Client: The target is a bacterial YgjP-like metallopeptidase domain-containing protein.

Target sequence: MSKWKDKYEFKKEVVKYADKLDVTFKRISVRPMSRKWASCSTDGNLNFNDELIEMDKKLGRYVIVHELLHFHYPNHGKLWKSLMRAYLGDYEKLEKQLKSISCR

Starting nanobody, numbered sequentially along the chain: EVQLVESGGGLVQAGGSLRLSCAASGFTISSVFMTWYRQAPGKEREWVAAIESDGSTLYADSVKGRFTISRDNSKNTVYLQMNSLKPEDTAVYYCNVRIVDPRIGRGQYWGQGTQVTVSS

In silico complex, binder last:
Amino acid sequence: MSKWKDKYEFKKEVVKYADKLDVTFKRISVRPMSRKWASCSTDGNLNFNDELIEMDKKLGRYVIVHELLHFHYPNHGKLWKSLMRAYLGDYEKLEKQLKSISCR
Amino acid sequence: EVQLVESGGGLVQAGGSLRLSCAASGFTISSVFMTWYRQAPGKEREWVAAIESDGSTLYADSVKGRFTISRDNSKNTVYLQMNSLKPEDTAVYYCNVRIVDPRIGRGQYWGQGTQVTVSS
């Protein structure tokens, strides 16, 4: 899978997954972040690290699904794991790849 | 009370244009994420275009360059200008709002939809 064309392509993917996962948000930002790949404020502002745009799309999708599922499933329990696998396949491989990449 | 009322649908020949309107009440459209969705018979509902609180727009690849989402804050109304219509654009079009406001709550709200039919 190729890299993201731009941040707008990334945002479109966030909307698609939010629909599939029944997640309500207020705003999507793709911007520089330190020590995190993503975050969500209590106001519903979704933030994604702009370094993700330069990575393989599968890594960005992992971060999107991971962040959105926490709206419904705060723990990495059996149901959370099943949904991660359904949407991403071998998500544990993607998790390892991301941990090996330092974010600024 | 949050309400969305779509209008402007109809029957149009391929290559034609339509402008959909979504009149909103119970919230201010400039502070929220507004989306147009569509659903063709037998298919899942899909998003088409979105306008963010800051005015930024997003489009599905199937409609980019042909559809334009916009808003008029003074009328509390969101629009979808649909140009170069194709038979595959035939669907019920829905306006949607995502609200994250302590006074209203957190949720998605939908209009009743407006039918767009594009004949060849």

Consultant: Every structure and binding outcome here is a computer prediction, not a measurement.

Client: What does Leu58Ser/Arg98Tyr do to the binder?

Consultant: In CDR2, Leu58 rests against the target's Tyr8, Lys11 and Lys12. In CDR3, Arg98 forms a salt bridge with target Asp19 and contacts Thr24 and Phe25. The pair brings a large predicted loss, with no reliable pose. Removing both a hydrophobic contact and a charge pair probably costs too much.

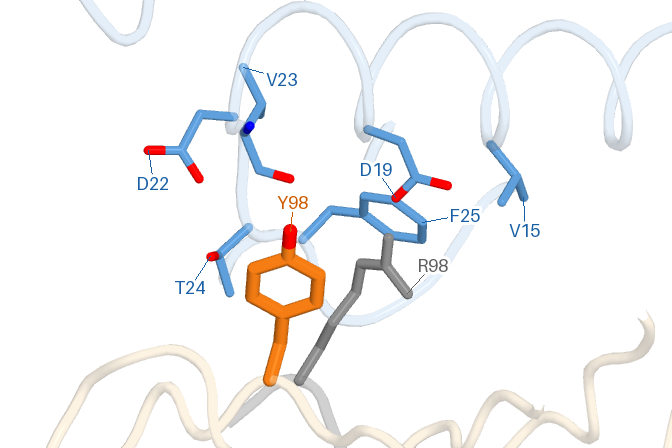
Arg98Tyr overlaid on the earlier pose near target Asp19, Thr24 and Phe25, with the old side chain gray, the new one orange and target residues blue. Only one of the repeated predictions is pictured each time, with dashes for its possible hydrogen bonds; some don't hold up in repeat predictions, and the text doesn't count them.

Client: And Phe33Trp/Ser53Arg?

Consultant: Phe33, in CDR1, lies against target Val15, Phe25 and Ile28, while Ser53, in CDR2, grazes Arg27. Predicted binding is essentially unchanged, so the starting design remains the incumbent. Tryptophan keeps the same hydrophobic partners. Arg53 contacts Arg27 but brings positive charge near it and Lys26, perhaps cancelling any benefit.

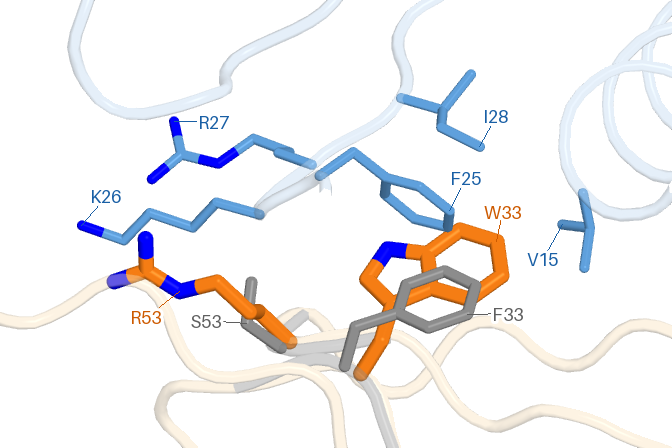
Phe33Trp/Ser53Arg with target Val15, Phe25, Lys26, Arg27 and Ile28.

Client: How about Leu58Tyr/Gly107Ser?

Consultant: Leu58 sits on the target helix at Tyr8, Lys11 and Lys12; Gly107, in CDR3, only brushes target Thr24. The predicted loss is large, and placement becomes uncertain. Tyrosine may fit the helix poorly, or serine may restrict a backbone that needs glycine.

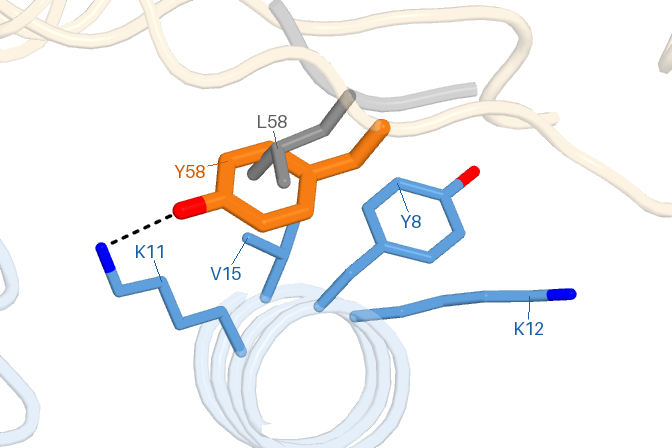
Leu58Tyr beside target Tyr8, Lys11, Lys12 and Val15.

Client: What about Phe33Leu/Arg98Lys?

Consultant: Phe33 covers the target's hydrophobic patch, and Arg98 pairs with its Asp19. This candidate suffers a large predicted loss and has no dependable pose. Both substitutions are conservative, but leucine lacks the broad ring, and lysine has less reach and different hydrogen-bonding geometry. Either could matter.

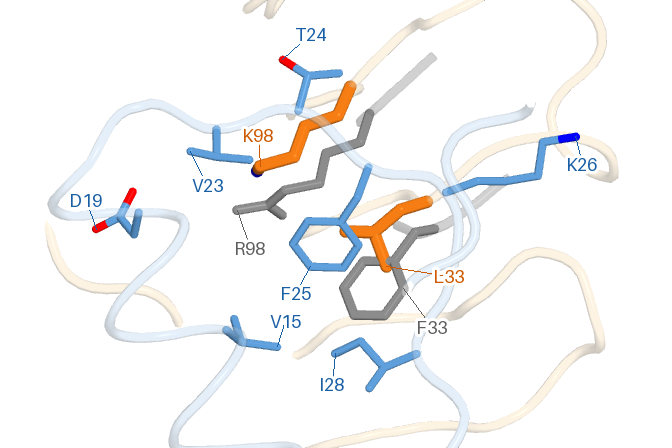
Phe33Leu/Arg98Lys near target Val15, Asp19, Phe25 and Ile28.

Client: How does Tyr59Phe/Val100Leu fare?

Consultant: Tyr59, in CDR2, has a backbone hydrogen bond with target Lys12. Val100, in CDR3, contacts target Phe25, Lys26 and Asp43. The result is a predicted loss, without a trustworthy pose. Phenylalanine retains the same backbone, so leucine's different branching may be the likelier cause.

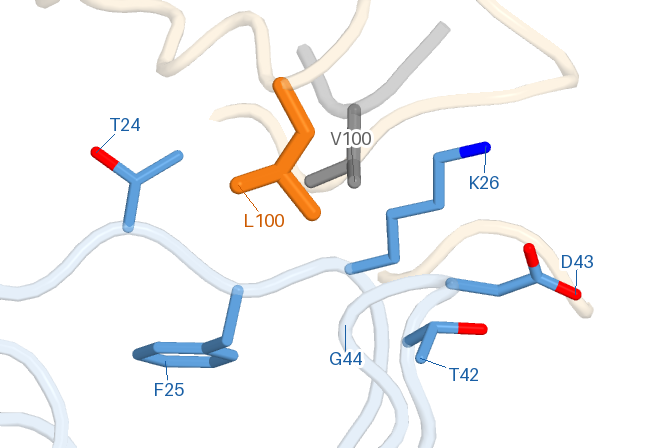
Val100Leu with target Thr24, Phe25, Lys26 and Asp43.

Client: Next is Glu52Ile/Ile99Leu.

Consultant: Glu52, in CDR2, forms a salt bridge with target Lys11; Ile99, in CDR3, hardly reaches target Thr24. A predicted loss follows, and the pose is unresolved. Isoleucine offers no side-chain polar bond to replace the bridge, though Leu99 might also disturb its loop.

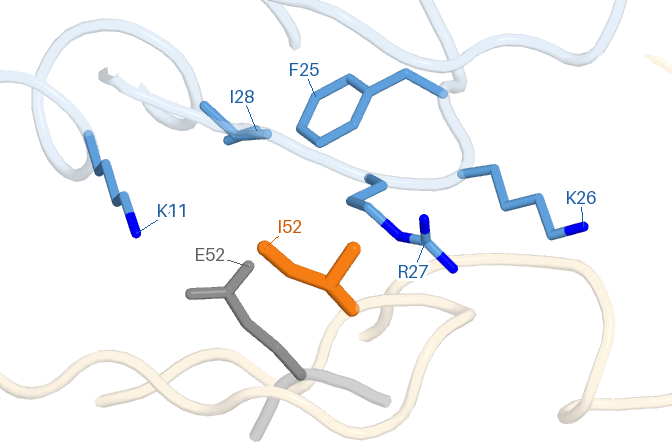
Glu52Ile near target Lys11, Arg27 and Ile28.

Client: And Leu58Ile/Arg98Tyr?

Consultant: Leu58 leans on the target helix, and Arg98 bridges to Asp19. Changing them gives a large predicted loss with no settled pose. Position 58 stays hydrophobic this time, which casts suspicion on Arg98Tyr, although leucine's exact shape may matter too.

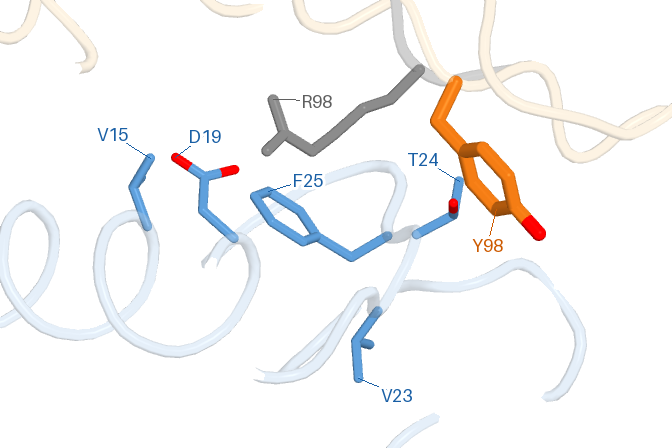
Arg98Tyr superimposed on the earlier pose, with target Asp19, Thr24 and Phe25.

Client: What happens with Phe33His/Leu58Pro?

Consultant: Phe33 meets target Val15, Phe25 and Ile28, and Leu58 meets Tyr8, Lys11 and Lys12. Here the predicted loss is large, and no convincing pose emerges. Histidine puts a polar ring on a greasy patch, while proline may distort the binder's backbone.

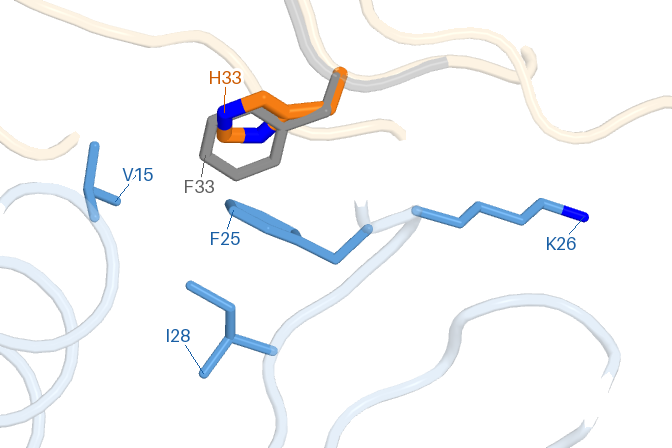
Phe33His placed on the earlier pose beside target Val15, Phe25 and Ile28.

Client: What of Phe33Ile/Gln108Ile?

Consultant: Phe33 occupies that same patch. Gln108, in CDR3, skims target Asp19, Asp22, Val23 and Thr24. The candidate shows a large predicted loss and cannot be placed reliably. Isoleucine may cover less of the patch at 33 and is a poor partner for acids at 108.

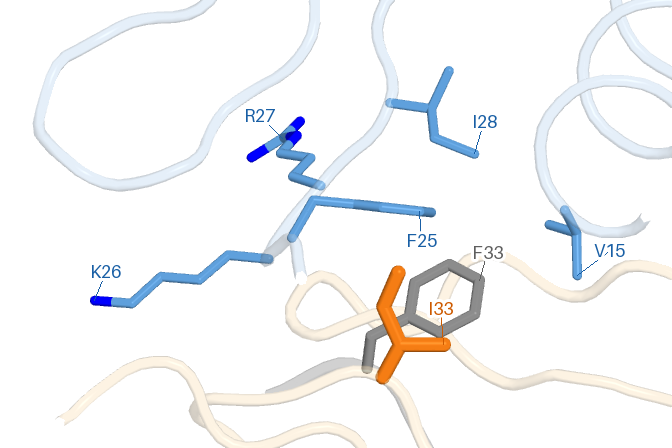
Phe33Ile with target Val15, Phe25 and Ile28.

Client: How about Glu52Gln/Gln108Arg?

Consultant: Glu52 pairs with target Lys11, and Gln108 lies at the edge of target Asp19 and Asp22. This is a predicted gain, and the candidate becomes the incumbent. Gln52 trades the salt bridge for a hydrogen bond to the backbone of target Ile28, while Arg108 forms salt bridges with both aspartates. Binder Tyr59 adds a backbone hydrogen bond with target Tyr8, which binder Lys64 now also touches. Matching the acidic patch plausibly helps, but neither substitution is isolated.

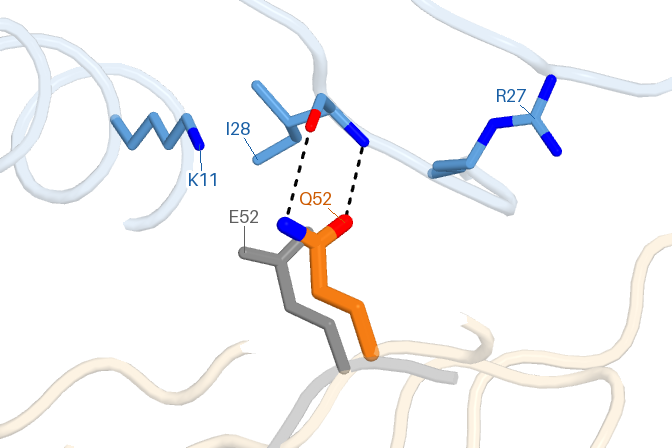
Glu52Gln near target Lys11, Arg27 and Ile28.

Client: On that design, what does Arg98Leu/Val100Ile do?

Consultant: Arg98 still bridges to target Asp19 and contacts Thr24 and Phe25; Val100 now touches Lys26 and Asp43. Another predicted gain makes this the incumbent, carrying all four substitutions. Leu98 keeps Thr24 and Phe25, and Ile100 reaches both of those as well as Lys26 and Asp43. Binder Phe33 gains contact with target Lys26, Gln52 with Arg27, and Ser53 forms a backbone-to-backbone hydrogen bond with Lys26. With Arg108 serving Asp19, position 98 may be free to give up its charge and help enclose the target loop.

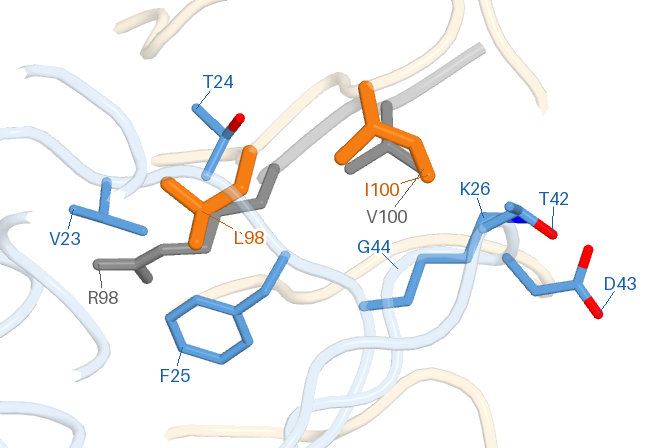
Arg98Leu/Val100Ile against target Thr24, Phe25, Lys26 and Asp43.

Client: And Asp54Ile/Ile100Leu?

Consultant: Asp54, in CDR2, rests on target Arg27, and Ile100 spans Thr24, Phe25, Lys26 and Asp43. The outcome is a large predicted loss, with the pose in doubt. Both candidates with Leu100 lose ground, suggesting a preference for branching next to the backbone, but removing an acid beside Arg27 could also hurt.

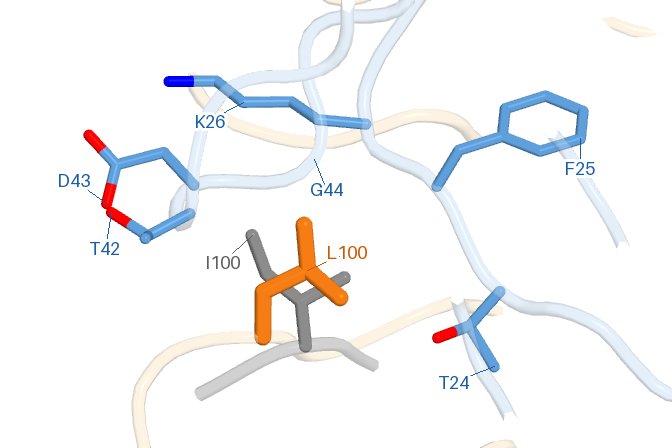
Ile100Leu among target Thr24, Phe25, Lys26 and Asp43.

Client: What about Ile29Val/Tyr59Arg?

Consultant: Ile29, in CDR1, has no consistent target contact; Tyr59 makes backbone hydrogen bonds with target Tyr8 and Lys12. Predicted binding holds level, and the incumbent stays. Val29 remains out of steady contact, and Arg59 keeps both bonds, so its side chain probably matters little. Binder Lys64 leaves Tyr8 and sits near the like-charged target Lys5.

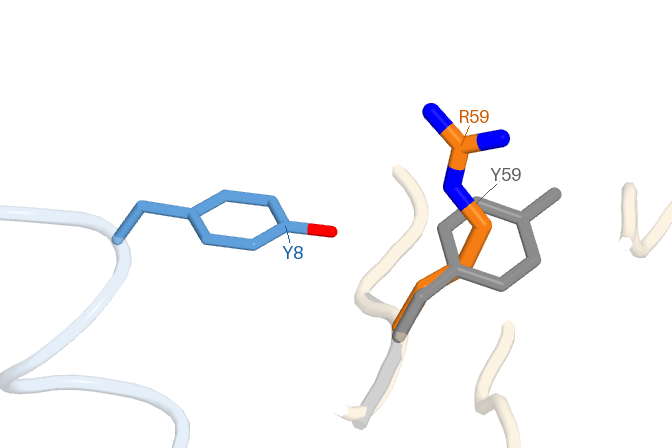
Tyr59Arg beside target Tyr8.

Client: How does Ser31Glu/Ser53Arg turn out?

Consultant: Ser31, in CDR1, just brushes target Lys26, while Ser53 nestles against it and hydrogen-bonds to its backbone. A large predicted loss results, with no clear pose. Arg53 was tolerated earlier alongside Trp33, but it may not fit this closer contact. Glu31 could contribute as well.

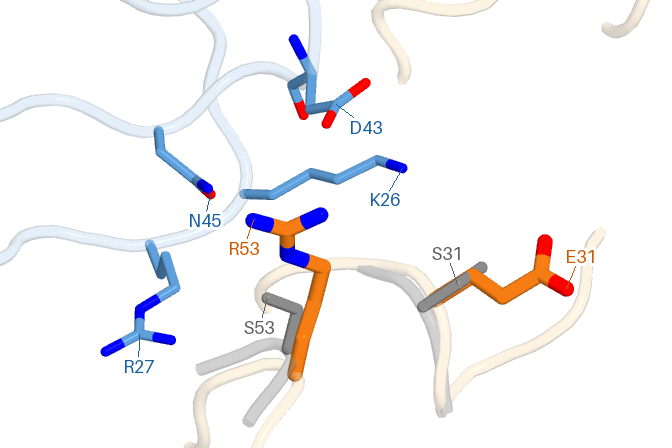
Ser31Glu/Ser53Arg laid over the earlier pose near target Lys26, Arg27 and Asp43.

Client: And Gln52Asp/Ser53Tyr?

Consultant: Gln52 touches target Arg27 and bonds to the Ile28 backbone; Ser53 bonds to the Lys26 backbone. The pair produces a large predicted loss and no credible pose. Aspartate is shorter and lacks glutamine's hydrogen-bond donor, and tyrosine may crowd the space serine occupies.

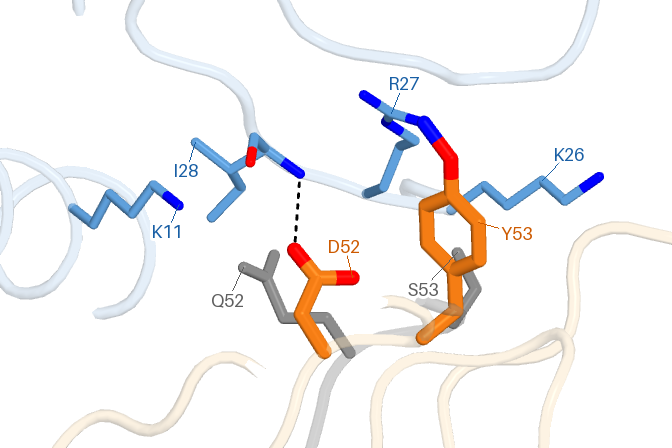
Gln52Asp/Ser53Tyr with target Lys11, Lys26, Arg27 and Ile28.

Client: What does Gln52Leu/Ile100Val give?

Consultant: Gln52 holds the backbone of target Ile28, and Ile100 contacts four target loop residues. It gives a predicted loss. Leu52 lies against Phe25, Arg27 and Ile28 without the hydrogen bond, and Val100 keeps only Thr24. Contacts shift elsewhere: binder Phe33 swaps Lys26 for Thr24, Leu98 swaps Phe25 for Asp22, Leu58 gains Val15, and Arg106 loses its hydrogen bond to Thr24. The new packing apparently fails to replace what is lost.

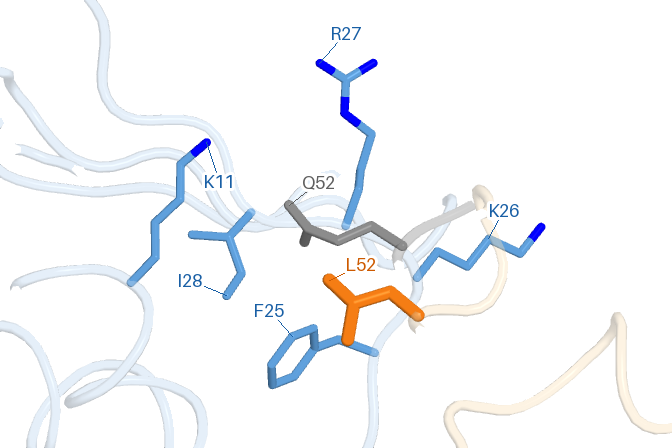
Gln52Leu beside target Phe25, Arg27 and Ile28.

Client: How about Ser31Lys/Arg106Tyr?

Consultant: Ser31 lies at the fringe of target Lys26, and Arg106, in CDR3, hydrogen-bonds to target Thr24. The predicted loss is large, leaving the pose undetermined. Lys31 may repel Lys26, and tyrosine may be unable to reproduce arginine's bond.

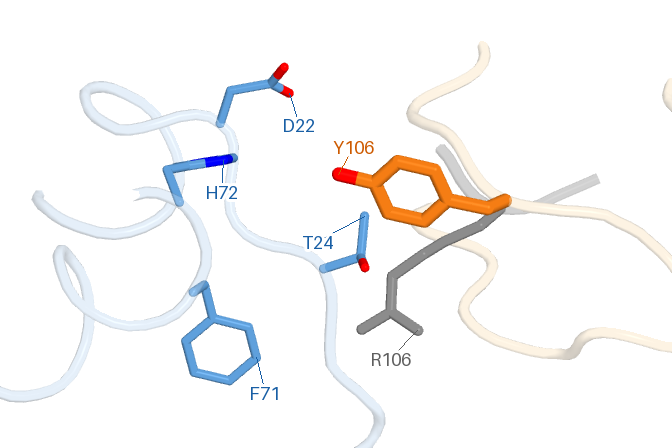
Arg106Tyr overlaid on the earlier pose near target Asp22, Thr24, Phe71 and His72.

Client: And Gln52Asp/Arg108Asn?

Consultant: Gln52 bonds to the target's Ile28 backbone. Arg108 bridges to Asp19 and Asp22 and hydrogen-bonds to the backbones of Ala18 and Val23. This candidate takes a large predicted loss and lacks a reliable pose. Short, neutral asparagine cannot form those bridges, and Asp52 probably misses its bond too.

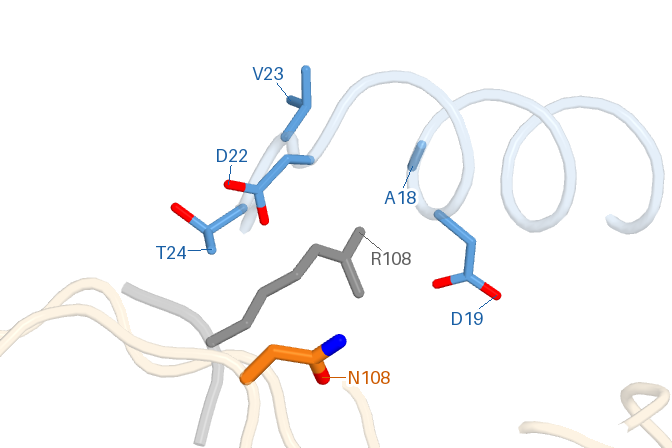
Arg108Asn with target Ala18, Asp19, Asp22 and Val23.

Client: Which design comes out best?

Consultant: The incumbent, Glu52Gln/Arg98Leu/Val100Ile/Gln108Arg. It is a large predicted gain over the start, though confidence in its interface is only moderate.

Final sequence: EVQLVESGGGLVQAGGSLRLSCAASGFTISSVFMTWYRQAPGKEREWVAAIQSDGSTLYADSVKGRFTISRDNSKNTVYLQMNSLKPEDTAVYYCNVLIIDPRIGRGRYWGQGTQVTVSS

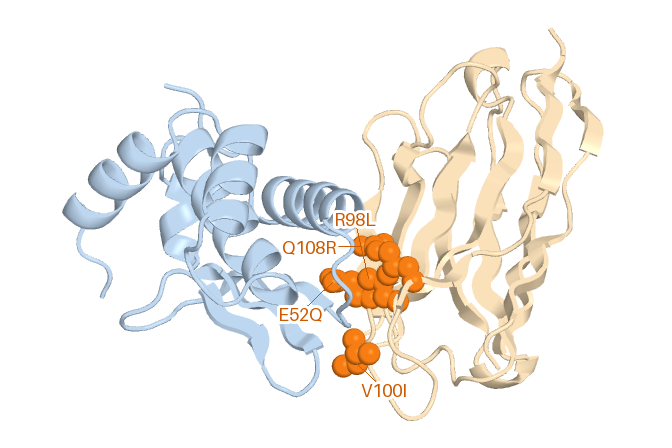
The final complex, with the target pale blue, the binder pale orange and side chains that differ from the start as orange spheres.

Client: What does this target want from a binder?

Consultant: The predictions favor an aromatic side chain at binder position 33 over target Val15 and Phe25, with Leu98 and Ile100 against the loop at Thr24 and Phe25. They favor Arg108 facing target Asp19 and Asp22, and Arg106 bonding to Thr24. Gln52 and a small Ser53 suit the target backbone at Ile28 and Lys26, with Asp54 beside Arg27. Along the target helix, binder Leu58 and framework Trp47 supply packing, Tyr37 bonds to Asp19, Asp61 pairs with Lys12, and position 59 works through its backbone.

They disfavor smaller or polar residues at 33, replacing Leu58, leucine at 100, aspartate or hydrophobic residues at 52, bulk at 53 once it sits against Lys26, and leaving target Asp19 without an arginine partner. Because the substitutions come in pairs, each single-position preference remains an inference.